The starting design was a 63-residue minibinder that presented two helices to an anti-sigma factor antagonist from Mizugakiibacter.

Target sequence: MALDIQTAADAQGRCRIVLRGMLDAGTSPRLDQELERVLRDGAPRALVFDLAGLEYVSSAGLRVLFKARRAMQQHGAPLLMVGPQPQVRKVFEIVRATPLDEIFASTEELDRYLDTIQRRMLDAGDEDD

Starting binder sequence: MFTFEEKKEILRRIAPILFKEILELDIHDNSPEGKKIKKFALPAFDITIKTLFKVEEEEAKNQ

Backbone model:
């Protein structure tokens, strides 16, 4: 079983982690290490898991994902999930640990959500300097 | 004999309970009891999910 992990940060301080393959007891330590690195110097403004290539998640993998969610919540920043395959999405729904409004079907849907949040922040700060 | 709905209800109630315990596991708890909980809780959740999906497949064939 194999897992490919690709991490990228953007100019807005958001971090995207792309997962491809199998997230299980054998591969989840690699993701755990990557998350440690991402969070070492403070949380990003948002952490996005791109799950379109993720074919399987076990209990060990879920634990790592939800540990990351707890860490992001402690920093007051969102953790968002994009494109989970039906079998993976169903596991998330069964465990009732992730609000459905934080799971997005596509990158376009996620981008619209993030733009809405950013616009709200700009409107709230729309005062004279 | 449980109906498909009863089997699904039981498994859907068990899965989040097991997952809550899995989230609370301390990876630094190296006592024999802590190790036994880790050894059994993770596979128990995985089996519960697999069984739920199997029940749903069986239901679809019979509907």

Every structure and every effect on binding described here came from computation, with nothing measured.

From the binder's first helix, Phe19 lay against the target's Leu62, Phe66 and Val95, while Ile22 met Arg63 and Leu23 met Phe66. From its second helix, Leu42, Phe45 and Asp46 gathered around the target's Ser59. Further along, the binder's Ile49 and Leu52 touched Ile94, Phe53 rested on Lys90 and Val91, and Glu56 formed a salt bridge with Lys90. The binder's Arg12 also sat near that lysine, bringing like charges together.

The first variant combined Leu25Ile with Asp46Glu, and against the starting design it was computed to be negative for binding. Leu25, in the first helix, had made no lasting contact with the target. Asp46 had sat against the target's Ser58 and Ser59, hydrogen bonding to Ser59, including its backbone. The variant could not be placed reliably. Glutamate keeps the charge but reaches one carbon further, which may have spoiled those bonds, although Leu25Ile could have contributed.

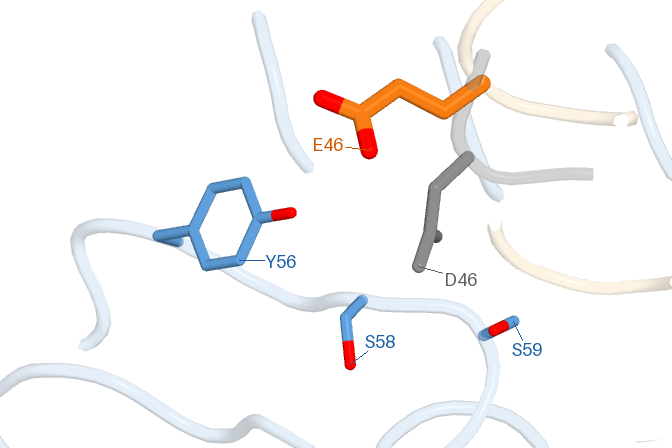
Asp46Glu overlaid on the earlier design's pose near target Tyr56, Ser58 and Ser59, with the old side chain gray, the new one orange and target residues blue. Here and below, any dashes link polar atoms that lie close in one sampled model; the text goes by what most predictions agree on, which may be fewer bonds.

Phe19Val with Asp46His was predicted to weaken binding, and left no dependable pose. Valine is much smaller than the first-helix ring that had spanned the target's Leu62, Phe66 and Val95, while histidine put a bulkier, largely neutral ring in place of the carboxylate at Ser59. Either could explain the loss.

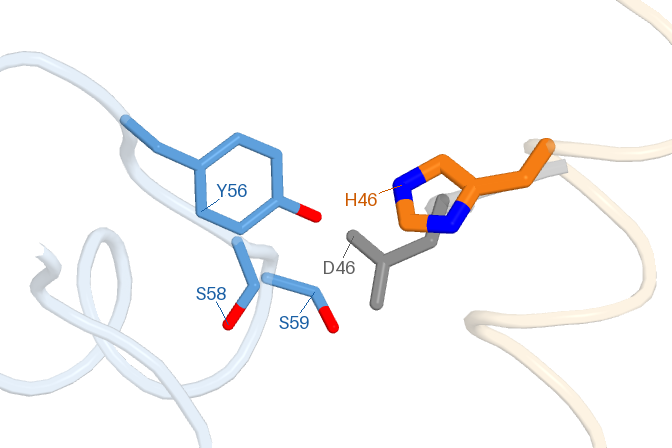
Asp46His overlaid on the earlier design's pose, with target Tyr56, Ser58 and Ser59.

What Leu23Glu and Asp46Asn did together was reduce predicted binding. The first put a charge where leucine had met the target's hydrophobic Phe66. The second kept the size of aspartate but traded an acceptor oxygen for a donor group beside Ser59. The binder's placement became uncertain, and the two effects could not be separated.

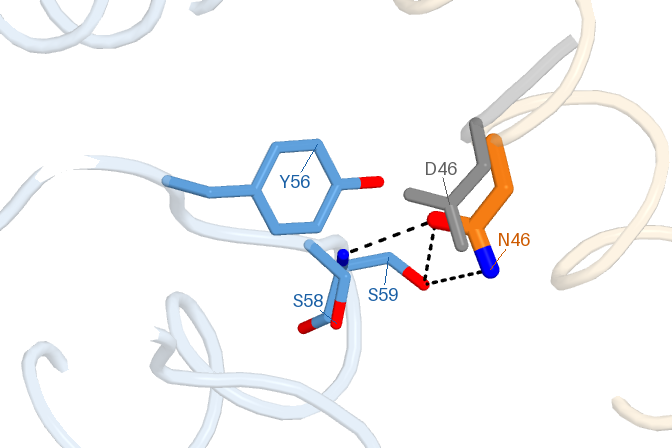
Asp46Asn beside target Tyr56, Ser58 and Ser59.

Against the target, the variant carrying Glu24Met and Phe53Trp performed worse in the modelling than the starting design. Glu24, in the first helix, had no persistent contact, whereas Phe53 had leaned on the target's Lys90 and Val91. No trustworthy pose emerged. The larger indole may have fitted poorly there, though this pair alone could not establish that.

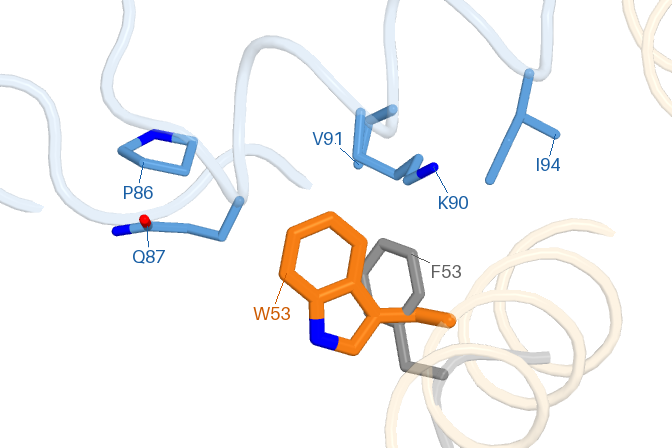
Phe53Trp with target Pro86, Gln87, Lys90, Val91 and Ile94.

For the Leu42Glu variant, the predicted affinity declined. Leucine had rested against the target's Ser59 and hydrogen bonded to it through the binder's backbone. Glutamate has the same backbone, yet the complex lost its well-defined arrangement, suggesting that this site preferred a nonpolar side chain even with the target's Arg63 nearby.

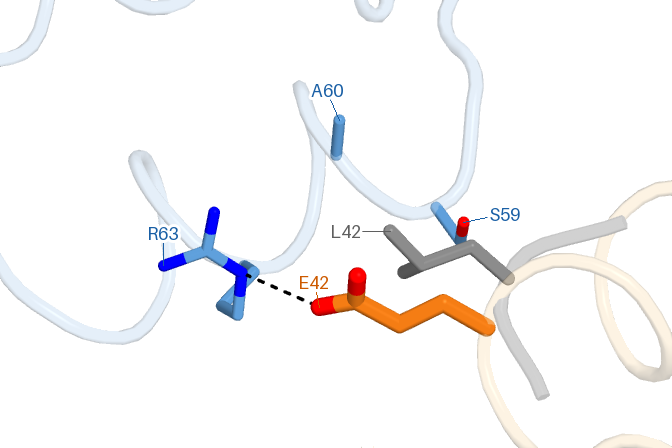
Leu42Glu near target Ser59, Ala60 and Arg63.

In terms of predicted binding, Glu24Lys with Leu42Phe was an improvement over the starting design. Position 24 stayed clear of the target with either charge. Phe42 retained the backbone hydrogen bond and contact with Ser59, and also reached the target's Ala60 and Arg63. That wider coverage was a plausible source of the gain, though the lysine could have helped indirectly. Both mutations were carried forward.

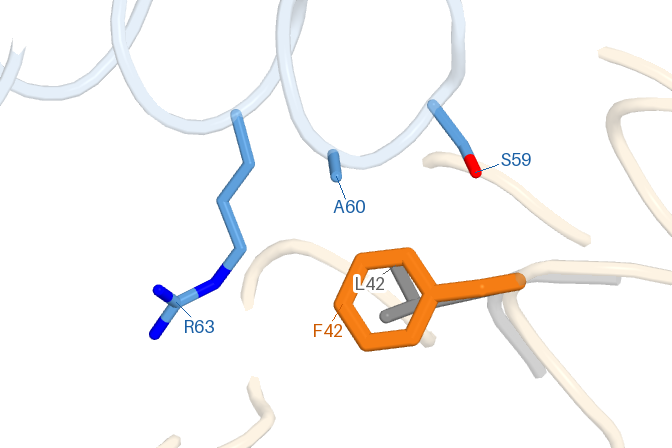
Leu42Phe with target Ser59, Ala60 and Arg63.

Ile22Asp was computed against this new best design, and the outcome was strongly negative for binding. In that design, Ile22 lay against the target's Arg63 and made a backbone hydrogen bond to it. Aspartate might seem a natural partner for arginine, but it gave no reliable pose. The isoleucine probably covered the nonpolar stem of the arginine, which a short, charged side chain would do poorly.

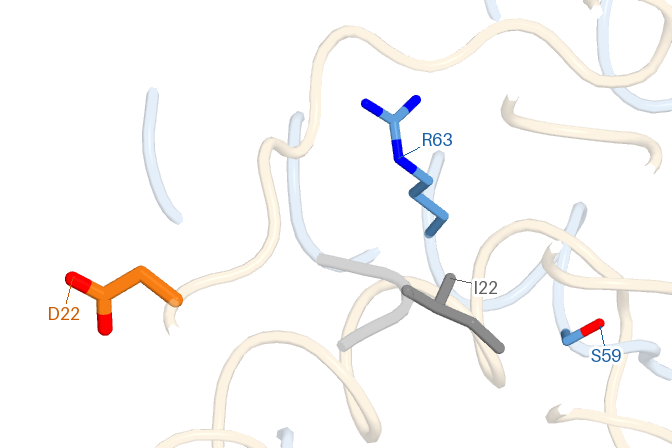
Ile22Asp overlaid on the earlier design's pose, with target Ser59 and Arg63.

Phe45Asn and Asp46Tyr, neighbours in the binder's second helix, were predicted to weaken binding greatly. Phe45 had covered the target's Ser59, Leu62 and Val95, and asparagine offered little hydrophobic surface in its place. Tyrosine put a large ring where aspartate had hydrogen bonded to Ser59. With both changed, the model found no convincing placement.

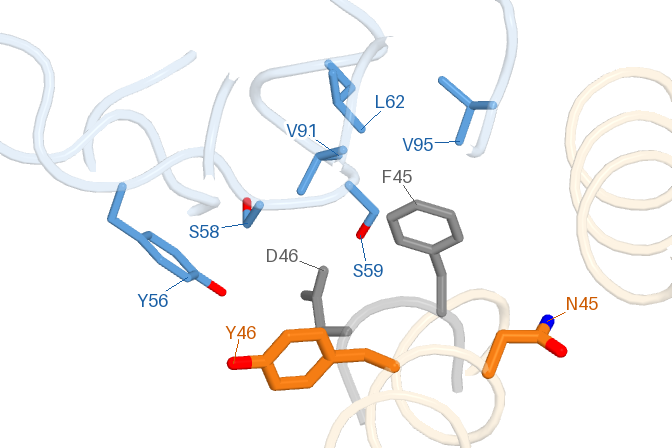
Phe45Asn and Asp46Tyr overlaid on the earlier design's pose, with target Tyr56, Ser58, Ser59, Leu62, Val91 and Val95.

What Asp46Gly did on its own was sharply reduce predicted binding, leaving the pose unresolved. Glycine removed the side chain that had touched the target's Ser58 and hydrogen bonded to Ser59, and it also tends to loosen a helix. Together with the earlier replacements, this suggested that the site needed a short carboxylate held in the right position.

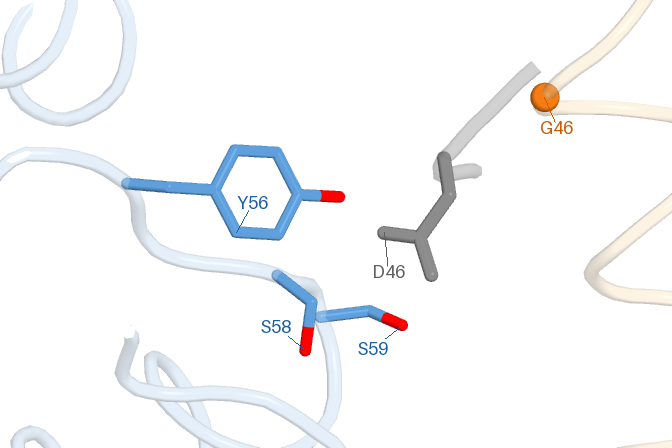
Asp46Gly overlaid on the earlier design's pose, with target Tyr56, Ser58 and Ser59.

The variant with Ile37Lys and Phe42Met performed far better in the predictions than the best design so far. Position 37, in the second helix, had no steady contact before or after. Met42 kept the backbone hydrogen bond to the target's Ser59 and covered Ser59, Ala60 and Arg63, as phenylalanine had.

The contacts changed in the first helix instead. The binder's Asp26 now lay against Arg63 and formed a salt bridge with it, and Ile27 reached the target's Arg70. Phe19 and Leu23 lost contacts they had been making with Arg63, and Ile22 lost its backbone hydrogen bond. Flexible methionine may have let the arginine settle differently, but neither mutation was tested alone. Both were kept.

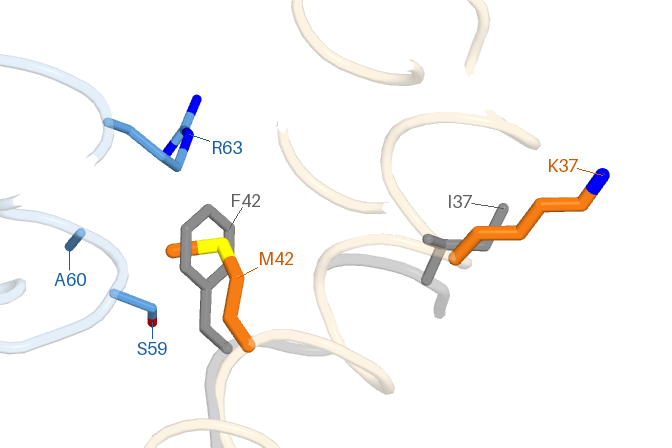
Phe42Met and Ile37Lys, with target Ser59, Ala60 and Arg63.

For the variant pairing Phe19Leu with Glu56Gly, the predicted affinity declined steeply. Leucine stayed hydrophobic but offered less surface than phenylalanine to the target's Leu62, Phe66 and Val95. Glycine removed the second helix's salt bridge to Lys90. The binder no longer had a dependable position, and either loss may have been responsible.

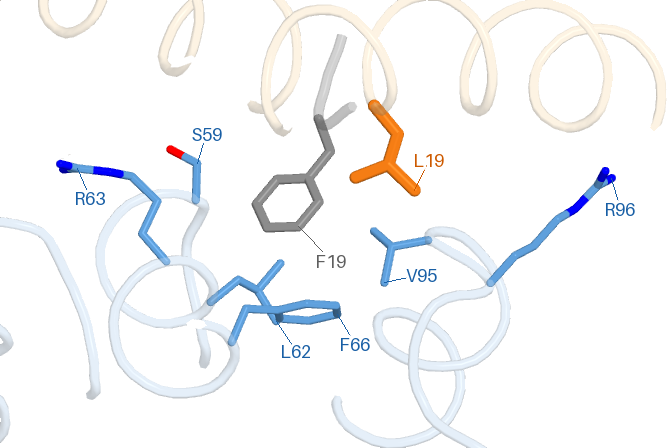
Phe19Leu overlaid on the earlier design's pose, with target Ser59, Leu62, Arg63, Phe66, Val95 and Arg96.

In terms of computed binding, Met42Trp with Ile49Gln was a long step backward from the best design so far, with no credible pose. Tryptophan may have been too bulky for the site at the target's Ser59, Ala60 and Arg63, which had accepted phenylalanine and methionine. Glutamine, meanwhile, made the hydrophobic contact with the target's Ile94 more polar.

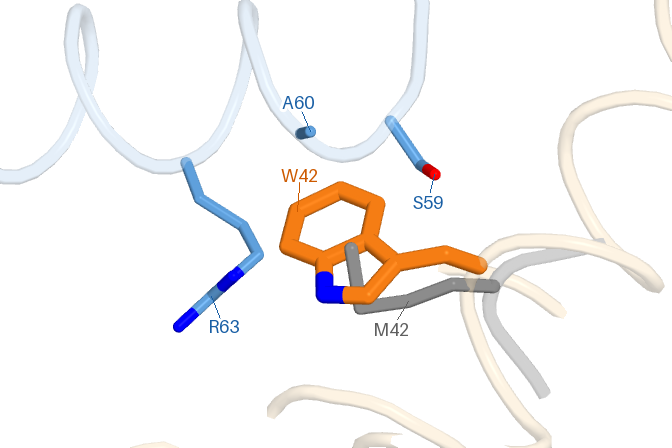
Met42Trp overlaid on the earlier design's pose, with target Ser59, Ala60 and Arg63.

Pro16Lys was computed to be positive for binding relative to the best design so far. The proline, in the first helix, had only grazed the target's Ile94 and Val95. Lysine lay against Ile94, presumably through its hydrocarbon stem, and the binder's Arg12 joined it there as Ile49 lost that contact. Replacing proline also restores a backbone hydrogen-bond donor, which may have steadied the helix. The mutation was carried forward.

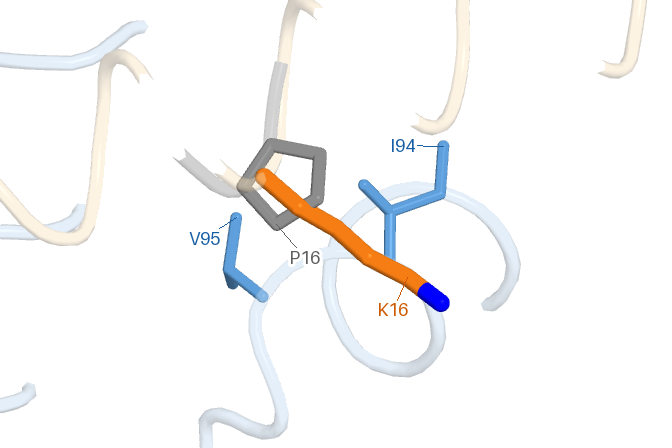
Pro16Lys beside target Ile94 and Val95.

Arg12Glu in the binder's first helix weakened predicted binding. Glutamate kept the contact that arginine had made with the target's Ile94 and added a salt bridge to Lys90. These contacts did not explain the decline, and showed that an extra charge pair need not improve a design.

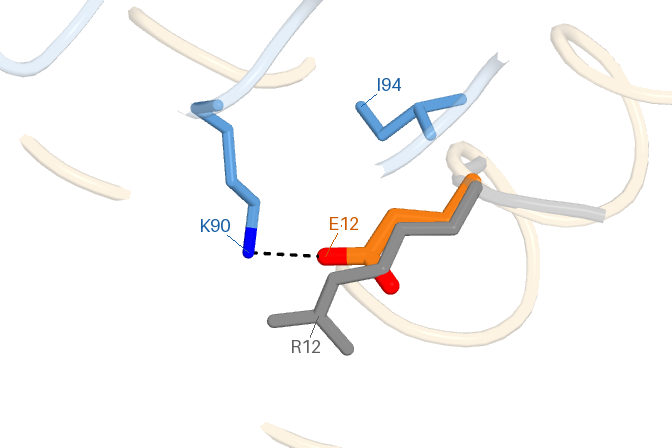
Arg12Glu with target Lys90 and Ile94.

What Phe53Trp did, this time alone, was greatly reduce predicted binding. Phenylalanine had sat against the target's Gln87, Lys90 and Val91. Tryptophan kept Gln87 but exchanged the other two for Tyr56. In the first helix, Asp26 lost its contact and salt bridge with Arg63, and Ile27 lost Arg70. The larger ring seemed to disturb the fit well beyond its own site, consistent with the earlier variant that carried it.

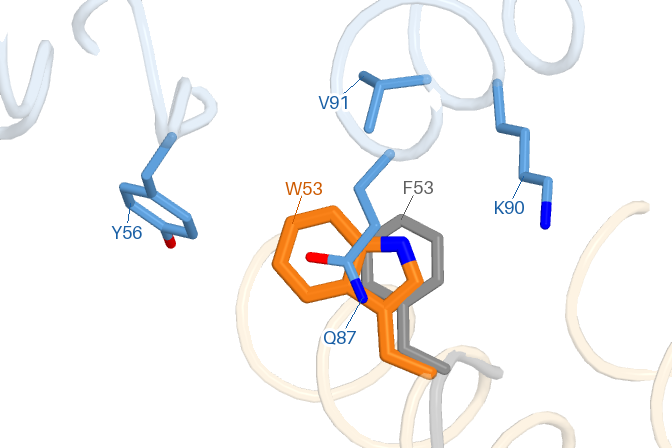
Phe53Trp with target Tyr56, Gln87, Lys90 and Val91.

The variant with Asn30Pro and Met42Leu performed worse against the target in the modelling than the best design so far. Position 30, in a binder loop, made no stable contact with either side chain. Leu42 kept its contact and backbone hydrogen bond with Ser59 but lost Ala60 and Arg63, and the pose shifted. Leucine's shorter reach was a likely cause, although proline may also have reshaped the loop.

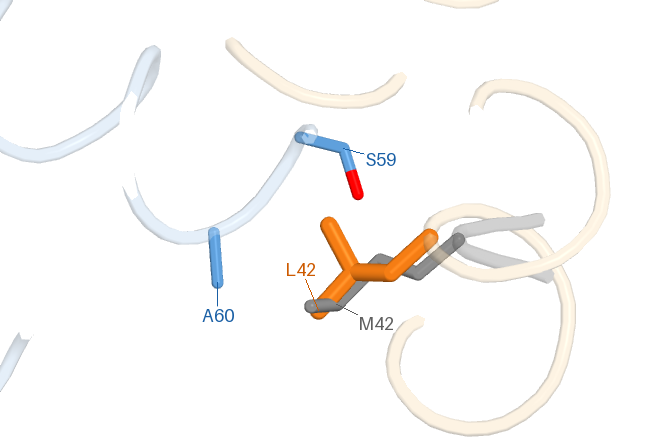
Met42Leu, with the old binder overlaid on the new pose beside target Ser59 and Ala60.

The best design overall was the one that emerged from Pro16Lys. It differed from the start by Pro16Lys, Glu24Lys, Ile37Lys and Leu42Met, was predicted to bind far better, and had a confidently modelled interface.

Final binder sequence: MFTFEEKKEILRRIAKILFKEILKLDIHDNSPEGKKKKKFAMPAFDITIKTLFKVEEEEAKNQ

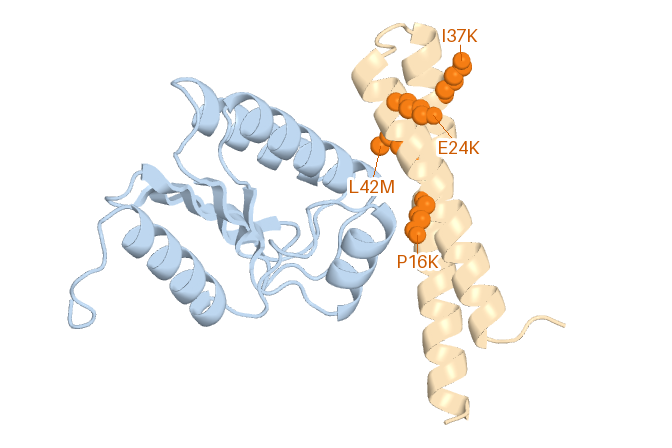
The whole final complex, with the target pale blue, the binder pale orange and the side chains that differ from the start as orange spheres.

For this target, the predictions favored a hydrophobic centre, with the binder's Phe19, Leu23 and Phe45 covering the target's Leu62, Phe66 and Val95. Beside it, they favored Asp46 hydrogen bonding to Ser59 and a nonpolar residue at position 42 long enough to reach Ala60 and Arg63, with methionine in the best design. The target's Arg63 suited nonpolar contact from Ile22 and a salt bridge from Asp26, while Ile27 met Arg70. At the other end, the favored arrangement put the long side chains of Arg12 and Lys16 against Ile94, Ile49 against Val91, Phe53 against Gln87, Lys90 and Val91, and Glu56 opposite Lys90.

The predictions argued against acidic residues at binder positions 12, 22 and 42, tryptophan at 53, and replacing Asp46, though only glycine was tested there alone. Smaller or more polar residues at 19, 23, 45 and 49, glycine at 56 and tryptophan at 42 also fared poorly, but only in paired mutations, so the case against each was less certain.